Designing an antibody Fv against a bacterial carbohydrate-binding protein

Our target is a carbohydrate-binding protein from a Bacillota bacterium, or possibly a single domain of it. The site we are looking at spans strands and loops, with aromatic side chains alongside acidic ones.

Here is the target: MFKNGVLTPDMVSQGEPVTVEYDGLLSRCGADHIYLHYGFDGWHDSRTIPMSHRPVAGYMATVVADGSEEVNFCFKDSANNWDNNSGWNWNCKIK

And here is the starting antibody: VH: EVQLVESGGGLVQPGGSLRLSCAASGFSIKDSNIHWVRQAPGKGLEWVAYINAFKDITSYADSVKGRFTISADTSKNTAYLQMNSLRAEDTAVYYCARSYGPPSDWYGGDFEYWGQGTLVTVSS VL: DIQMTQSPSSLSASVGDRVTITCRASQSIGNKLAWYQQKPGKAPKLLIYSASRLESGVPSRFSGSRSGTDFTLTISSLQPEDFATYYCQQRVKSSPRTFGQGTKVEIK

Here is the predicted structure of the unmutated complex.
Amino acid sequence: MFKNGVLTPDMVSQGEPVTVEYDGLLSRCGADHIYLHYGFDGWHDSRTIPMSHRPVAGYMATVVADGSEEVNFCFKDSANNWDNNSGWNWNCKIK
Amino acid sequence: EVQLVESGGGLVQPGGSLRLSCAASGFSIKDSNIHWVRQAPGKGLEWVAYINAFKDITSYADSVKGRFTISADTSKNTAYLQMNSLRAEDTAVYYCARSYGPPSDWYGGDFEYWGQGTLVTVSS
Amino acid sequence: DIQMTQSPSSLSASVGDRVTITCRASQSIGNKLAWYQQKPGKAPKLLIYSASRLESGVPSRFSGSRSGTDFTLTISSLQPEDFATYYCQQRVKSSPRTFGQGTKVEIK
Repeated sequence: MFKNGVLTPDMVSQGEPVTVEYDGLLSRCGADHIYLHYGFDGWHDSRTIPMSHRPVAGYMATVVADGSEEVNFCFKDSANNWDNNSGWNWNCKIK
Repeated sequence: EVQLVESGGGLVQPGGSLRLSCAASGFSIKDSNIHWVRQAPGKGLEWVAYINAFKDITSYADSVKGRFTISADTSKNTAYLQMNSLRAEDTAVYYCARSYGPPSDWYGGDFEYWGQGTLVTVSS
Repeated sequence: DIQMTQSPSSLSASVGDRVTITCRASQSIGNKLAWYQQKPGKAPKLLIYSASRLESGVPSRFSGSRSGTDFTLTISSLQPEDFATYYCQQRVKSSPRTFGQGTKVEIK
């Protein structure tokens, strides 16, 4: 699924890797470091991890779908600016 | 260490007003969703109100809508519940709670941390 | 609003017993169901989220399950510290959060 500069699978099986690609607001505004903030089933076990920057491919991170319903996620930079999809955030369904 | 401390409870006459405080420590209230949940003596839990201080988004249970106002002062790291036109059925222990979720999650997740509660008694 | 009907309202059981508490939603809520434990004079504590996921630090004797709109909290071997009141709660975005009426578990 592609939405507002973010590409992820629409749905994955539990325990499968989920690759998140980002070229949204923070990247377009020139942030030097971008982090994926993610959690499961309503932001449980949430974490913030750095995203790898590829000059052409944008930012990437891979997480394990360790939830029963969905992976929730959004993005931040090192200055505590958030890209949260205008309040909706993003999710990837888990089956 | 994350803590939530409620204060401001007490005895008040019907029709009166009271303001509860929820002082947060160990995290920033501007990055969190704060809820008020109440429990009448010997009764179950009832969700009352919610605030997301990042976007100043609020929501209220029908039982308190128009009478209660939730707010936040991020400089004091404190949420408030202004209770007006109090009724006997508002008598309860009032808890504040932080739900899971980033600053802009409008409804938040489940309630991760709770305060100790503050008792409000509405009685003549 | 979504109503949560919890049963039984109370039960008594012995240490070591298997205890089952049920909660039914008035409409579909998916897995957006949590279980809370409340001991006398204390704030509630989250036990189970997303119907079946165990909160960190909660003993493995607690488990949750879902069948349609019916949800079950199970304590596989009741311990003395499990004396408490248990509440289910739904968090569907389109509805105000609502709790079940609670189940008081008393140790014989």

Binder residues carry H: for the heavy chain or L: for the light chain, and residues without a prefix belong to the target. Numbering is sequential along each chain, with no antibody scheme applied. Every structure and effect we discuss is a computational prediction, judged at the binding interface, and none is measured.

At the start, CDR-H3 covers the aromatic part of the site. H:Y100 lies against W43 and H44, H:P102 meets H37, W43 and W82, and H:P103 rests on W82. The light chain faces the acidic part, where L:K32 forms a salt bridge with E69 and L:R53 with D41. Each step makes one replacement in the best design so far and is compared with that design.

Step 1. We begin in CDR-H1 with H:N33G, and predicted affinity is higher. Neither the asparagine nor the glycine holds a steady contact with the target. Elsewhere, L:R91 gains a salt bridge with E69, while H:D105 loses its hydrogen bond to W43. Removing the side chain may let neighbouring loops settle differently, but the contacts at this position don't explain the gain. We carry H:N33G forward.

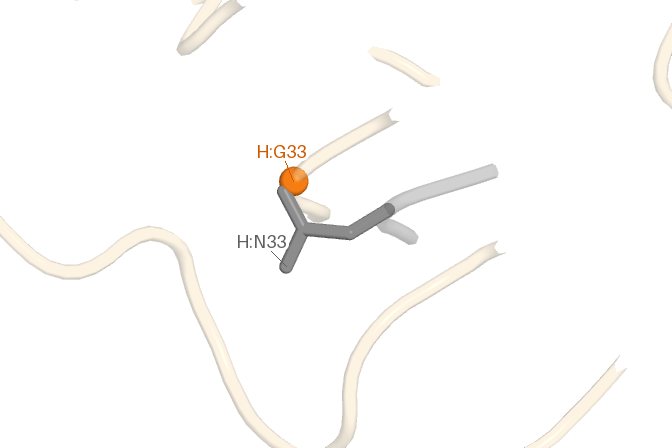
H:N33G has no target residue near enough to draw; in these close-ups the old side chain is gray, the new one orange and any target residues blue. Only one of the repeated predictions is pictured each time, with dashes for its possible hydrogen bonds; the discussion ignores those that don't recur across predictions.

Step 2. In CDR-H3, H:P102R gives a large predicted loss. The proline sits among H37, W43, C74 and W82, whereas the arginine variant has no reliable placement on the target. A compact, nonpolar ring suits such aromatic surroundings and also restrains the backbone. A long, charged side chain probably gives up both advantages, and the proline stays.

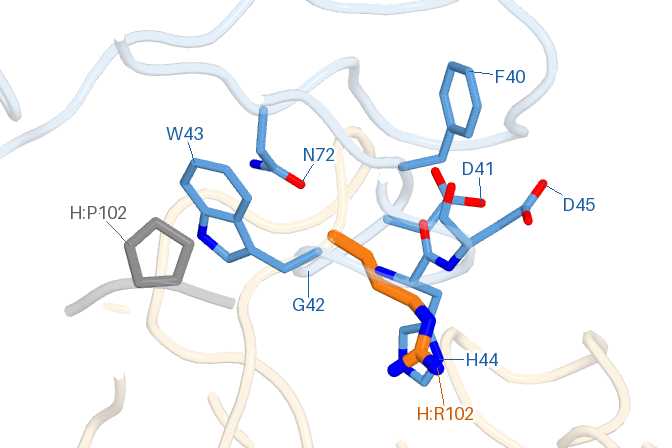
H:P102R, with the variant laid onto the earlier design's pose, beside target residues F40 through D45 and N72.

Step 3. Nearby in the same loop, H:Y100W is expected to hurt considerably. The tyrosine lies against W43 and H44, and with tryptophan the binding arrangement becomes uncertain. Being aromatic is evidently not enough here, perhaps because the larger double ring cannot fit where the tyrosine does. We keep H:Y100.

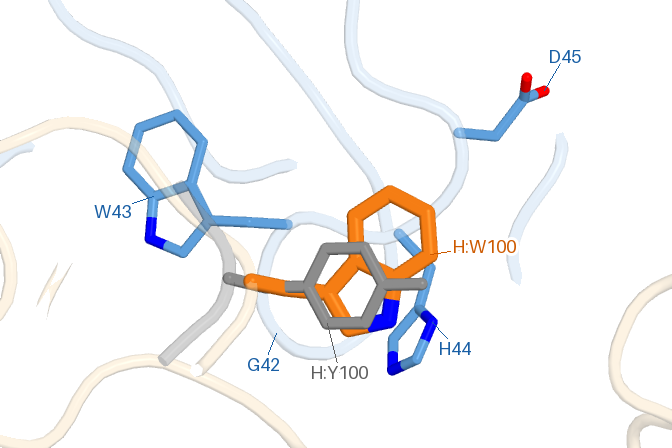
H:Y100W beside target residues G42, W43, H44 and D45.

Step 4. With H:D105I, also in CDR-H3, predicted affinity is much lower. The aspartate's backbone hydrogen-bonds to the backbone of G87, and the isoleucine variant cannot be positioned with confidence. In principle isoleucine could make that same bond. But aspartate is comfortable in turns, while isoleucine is hydrophobic and branches close to the backbone, so the loop's shape may suffer. The replacement is dropped.

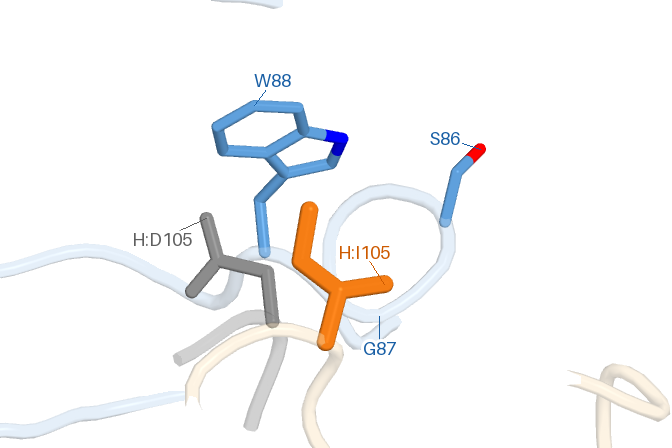
H:D105I with target residues S86, G87 and W88.

Step 5. Further along CDR-H3 comes H:G109V, and the predicted loss is large. The glycine only grazes G42, yet with valine no dependable complex emerges. A residue can matter while making little contact: glycine may leave room for a close approach, or allow a bend that valine resists. H:G109 remains.

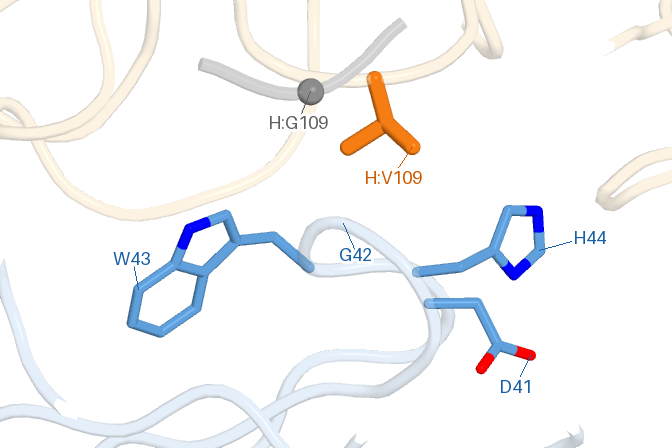
H:G109V near target residues D41, G42, W43 and H44.

Step 6. In the middle of CDR-H3, H:S104G brings a large predicted gain. The serine brushes G87 and N89, and the glycine touches N84 and G87 just as lightly. The more telling changes are among its neighbours: H:W106 gains a backbone-to-backbone hydrogen bond with G87, while H:P102 loses contact with H37. We can infer that glycine's freedom lets the loop lie better against the target loop around G87. H:S104G joins H:N33G in the best design so far.

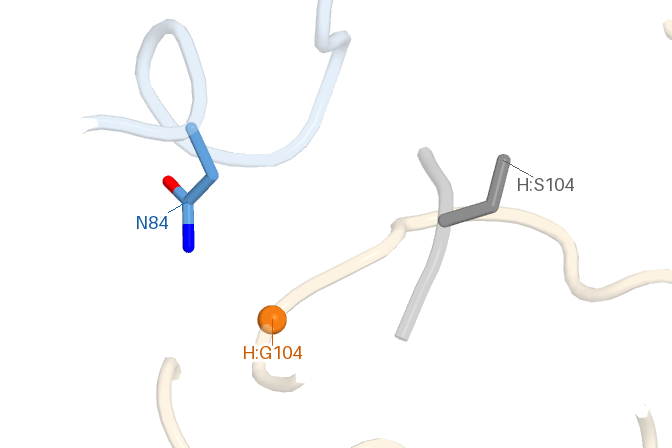
H:S104G, with the old binder laid onto the new pose, beside target residue N84.

Step 7. Back in CDR-H1, H:D31W leaves predicted affinity far lower. Neither residue engages the target steadily, so the contacts offer no explanation. An indirect effect of adding bulk or removing charge is possible, but that is a guess. We stay with the aspartate.

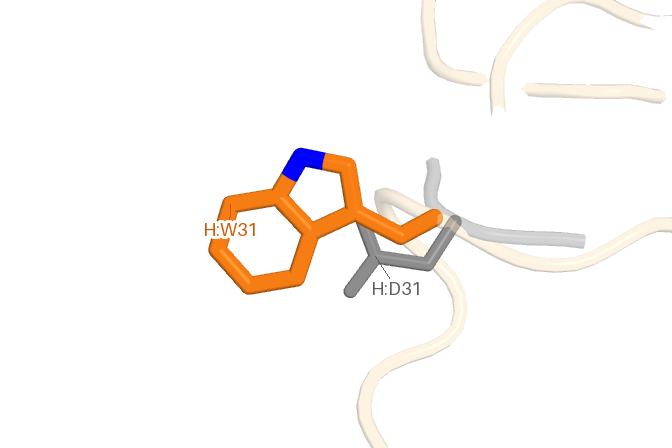
H:D31W, with no target residue close enough to be shown.

Step 8. In CDR-H2, H:F54N is expected to hurt a great deal. The phenylalanine rests against W82, while the asparagine makes no lasting contact with the target. The likely reason is that a small polar amide cannot cover a tryptophan's broad surface as a phenyl ring can. H:F54 is retained.

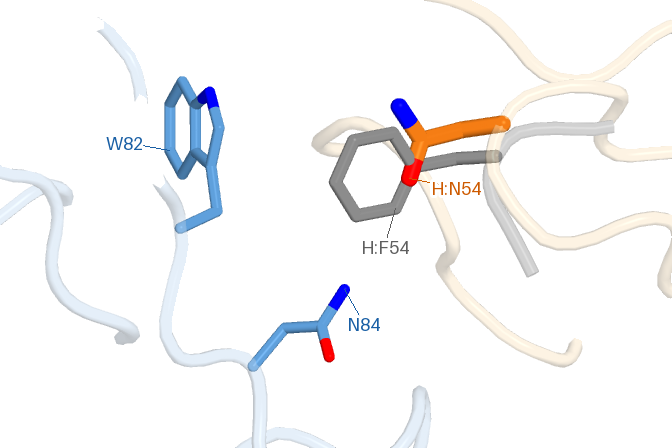
H:F54N with target residues W82 and N84.

Step 9. We cross to CDR-L2 for L:R53L and find a large predicted loss. The arginine forms a salt bridge with D41, whereas leucine merely skims D41 and S68. Its neighbour L:S50 also loses a hydrogen bond to E69. Leucine offers a carboxylate neither charge nor a hydrogen-bond donor, which probably makes it a poor match for this acidic patch. The arginine stays.

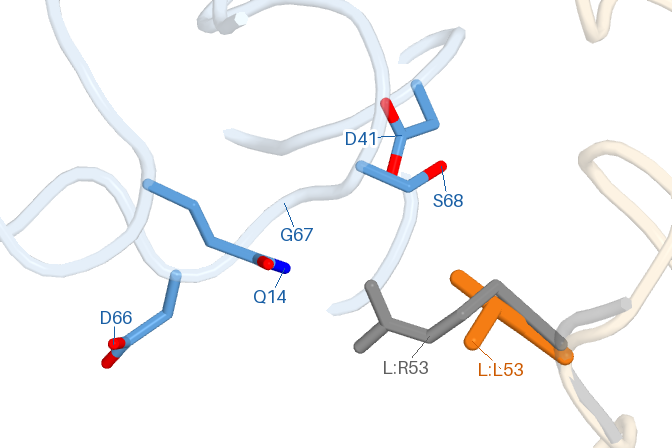
L:R53L among target residues Q14, D41, D66, G67 and S68.

Step 10. Returning to CDR-H3, we try H:G101I, and predicted affinity falls sharply. The glycine is in faint contact with W43, and the isoleucine variant finds no convincing placement. This position lies between H:Y100 and H:P102, both of which lean on W43, so a bulky side chain could disturb them together. We keep the glycine.

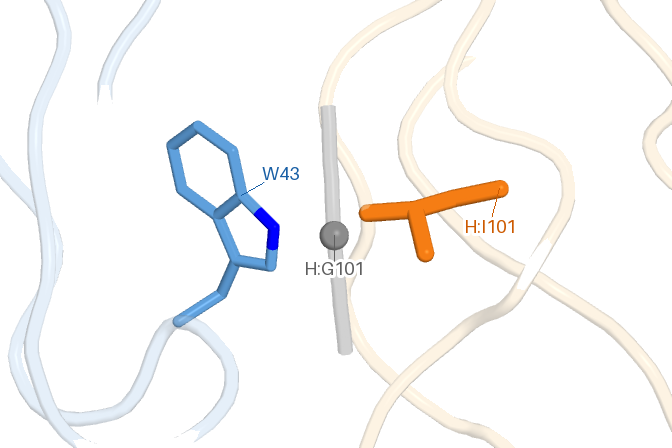
H:G101I beside target residue W43.

Step 11. In CDR-L2, L:S50N produces a large predicted loss. The serine fits against D41 and hydrogen-bonds to S68 and E69, but with asparagine we cannot say reliably how the binder sits. Both side chains are polar, so the difference may be geometric: a short hydroxyl fits where a longer amide does not. L:S50 remains.

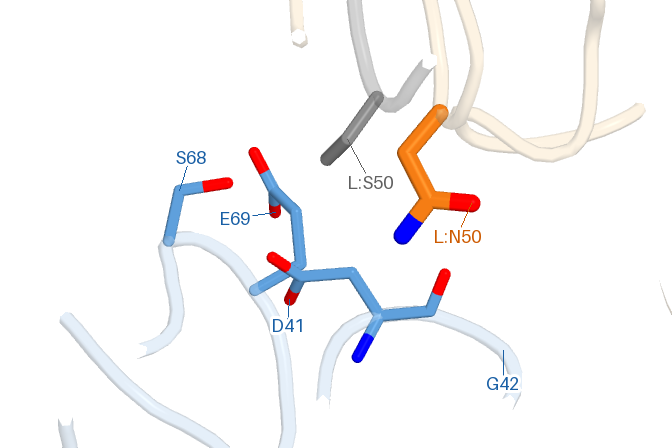
L:S50N with target residues D41, G42, S68 and E69.

Step 12. Now H:G101S puts a smaller side chain where we tried isoleucine, and predicted affinity is again much lower. The glycine's light touch on W43 gives way to an uncertain complex. Since a small polar residue and a large hydrophobic one both fare poorly, this position probably needs backbone angles peculiar to glycine, or has no room for any side chain. H:G101 is kept.

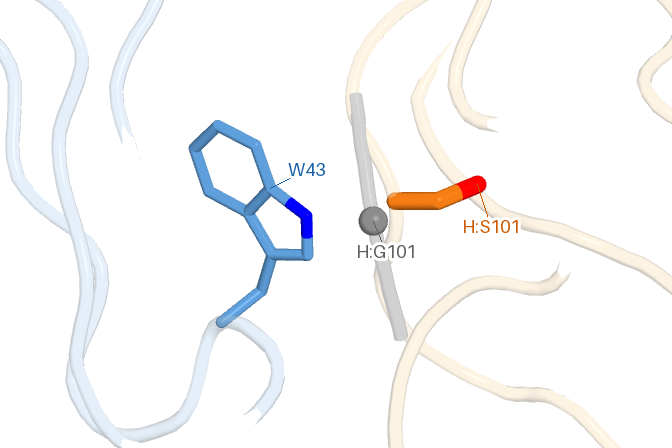
H:G101S beside target residue W43.

Step 13. We revisit H:D105I, now with glycine next door at H:104, and it is still expected to hurt badly. In this background the aspartate hydrogen-bonds to N89, and the isoleucine variant once more lacks a trustworthy placement. The aspartate's partner has changed while the outcome has not, which suggests that isoleucine suits this polar stretch of loop poorly in either arrangement. The aspartate stays.

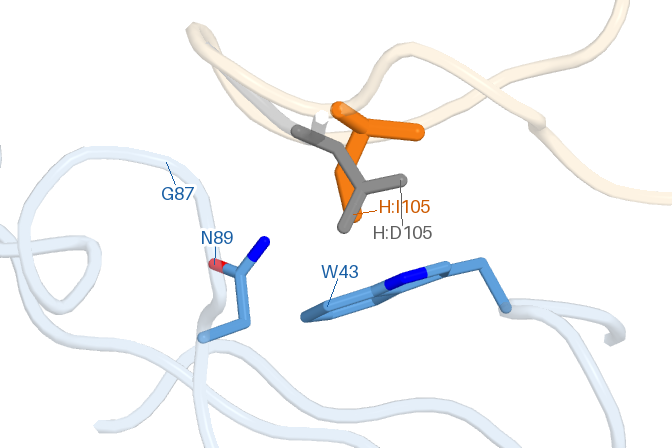
H:D105I with target residues W43, G87 and N89.

Step 14. At the next position in CDR-H3, H:W106R gives a predicted gain. The tryptophan lies against G87 and W88 and makes a backbone-to-backbone hydrogen bond with G87. Arginine preserves all of this and adds a hydrogen bond to the backbone of S86. Its long aliphatic stem plausibly takes over the packing, while its polar tip supplies donors for a backbone carbonyl. We carry H:W106R forward.

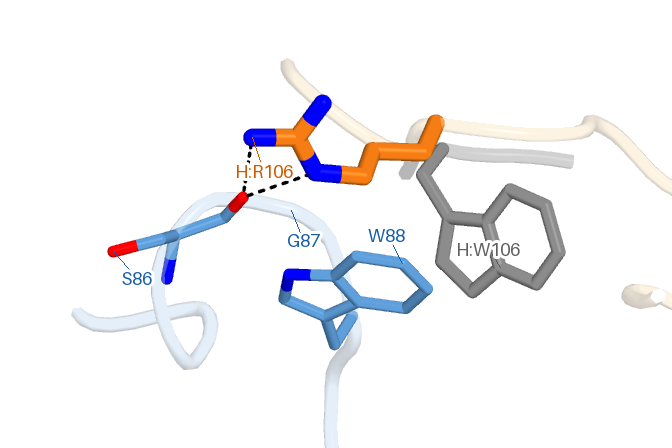
H:W106R against target residues S86, G87 and W88.

Step 15. In CDR-L2, L:S50D makes predicted affinity much lower. The serine sits against D41 and hydrogen-bonds to E69. Aspartate contacts both and hydrogen-bonds to S68, but it brings a negative charge close to their carboxylates. Repulsion probably contributes, although neutral asparagine also gives a large predicted loss, so size may matter as well. We keep the serine.

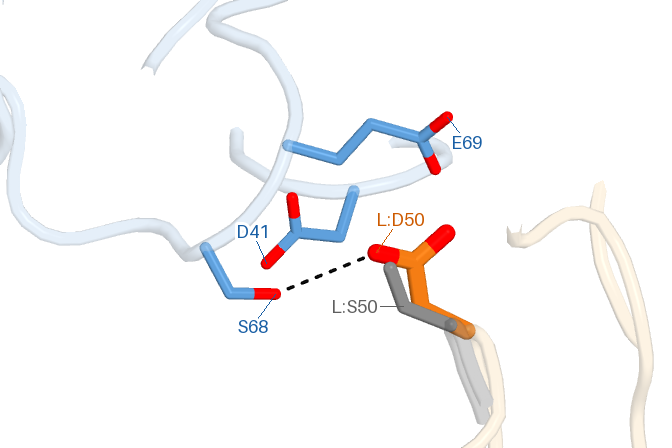
L:S50D with target residues D41, S68 and E69.

The best design overall combines H:N33G, H:S104G and H:W106R. Its predicted affinity is much higher than that of the starting antibody, with moderate confidence in the modelled interface.

Here is its sequence: VH: EVQLVESGGGLVQPGGSLRLSCAASGFSIKDSGIHWVRQAPGKGLEWVAYINAFKDITSYADSVKGRFTISADTSKNTAYLQMNSLRAEDTAVYYCARSYGPPGDRYGGDFEYWGQGTLVTVSS VL: DIQMTQSPSSLSASVGDRVTITCRASQSIGNKLAWYQQKPGKAPKLLIYSASRLESGVPSRFSGSRSGTDFTLTISSLQPEDFATYYCQQRVKSSPRTFGQGTKVEIK

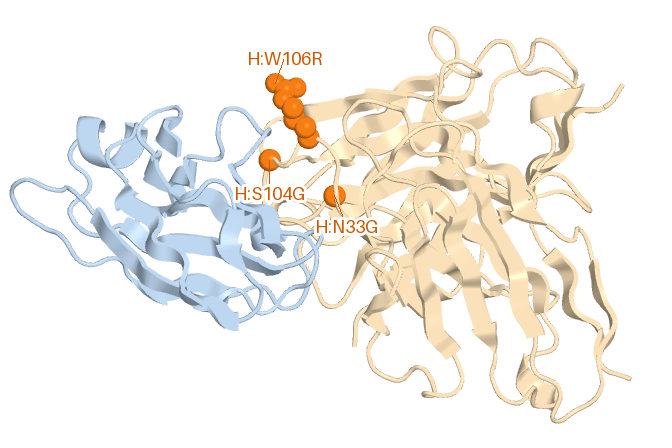
The whole final complex, with the target pale blue, the binder pale orange and the side chains that differ from the start as orange spheres.

So what does this target want from a binder? On its aromatic surface, the predictions favor rings of the appropriate size: H:Y100 against W43 and H44, H:P102 against W43 and C74, and H:F54 against W82. H:P103 on W82, H:Y107 on W88 and the hydrogen bond from H:D110 to H44 also belong to the modelled interface, though no step tests them.

Along the target loop from S86 to N89, the predictions favor hydrogen bonding, with aspartate at H:105 and, at H:106, an arginine that both packs and reaches the target's backbone. They also favor glycine at H:33, H:101, H:104 and H:109, probably for the shape or space it allows. At the acidic patch, they favor a positive charge at L:53 facing D41 and a small hydroxyl at L:50, while the untested L:K32 pairs with E69 and E70.

The predictions argue against adding side chains at H:101 or H:109, enlarging H:Y100, or trading the rings of H:P102 and H:F54 for polar groups. They also disfavor the hydrophobic replacements tried at H:31, H:105 and L:53, and a longer or negatively charged side chain at L:50.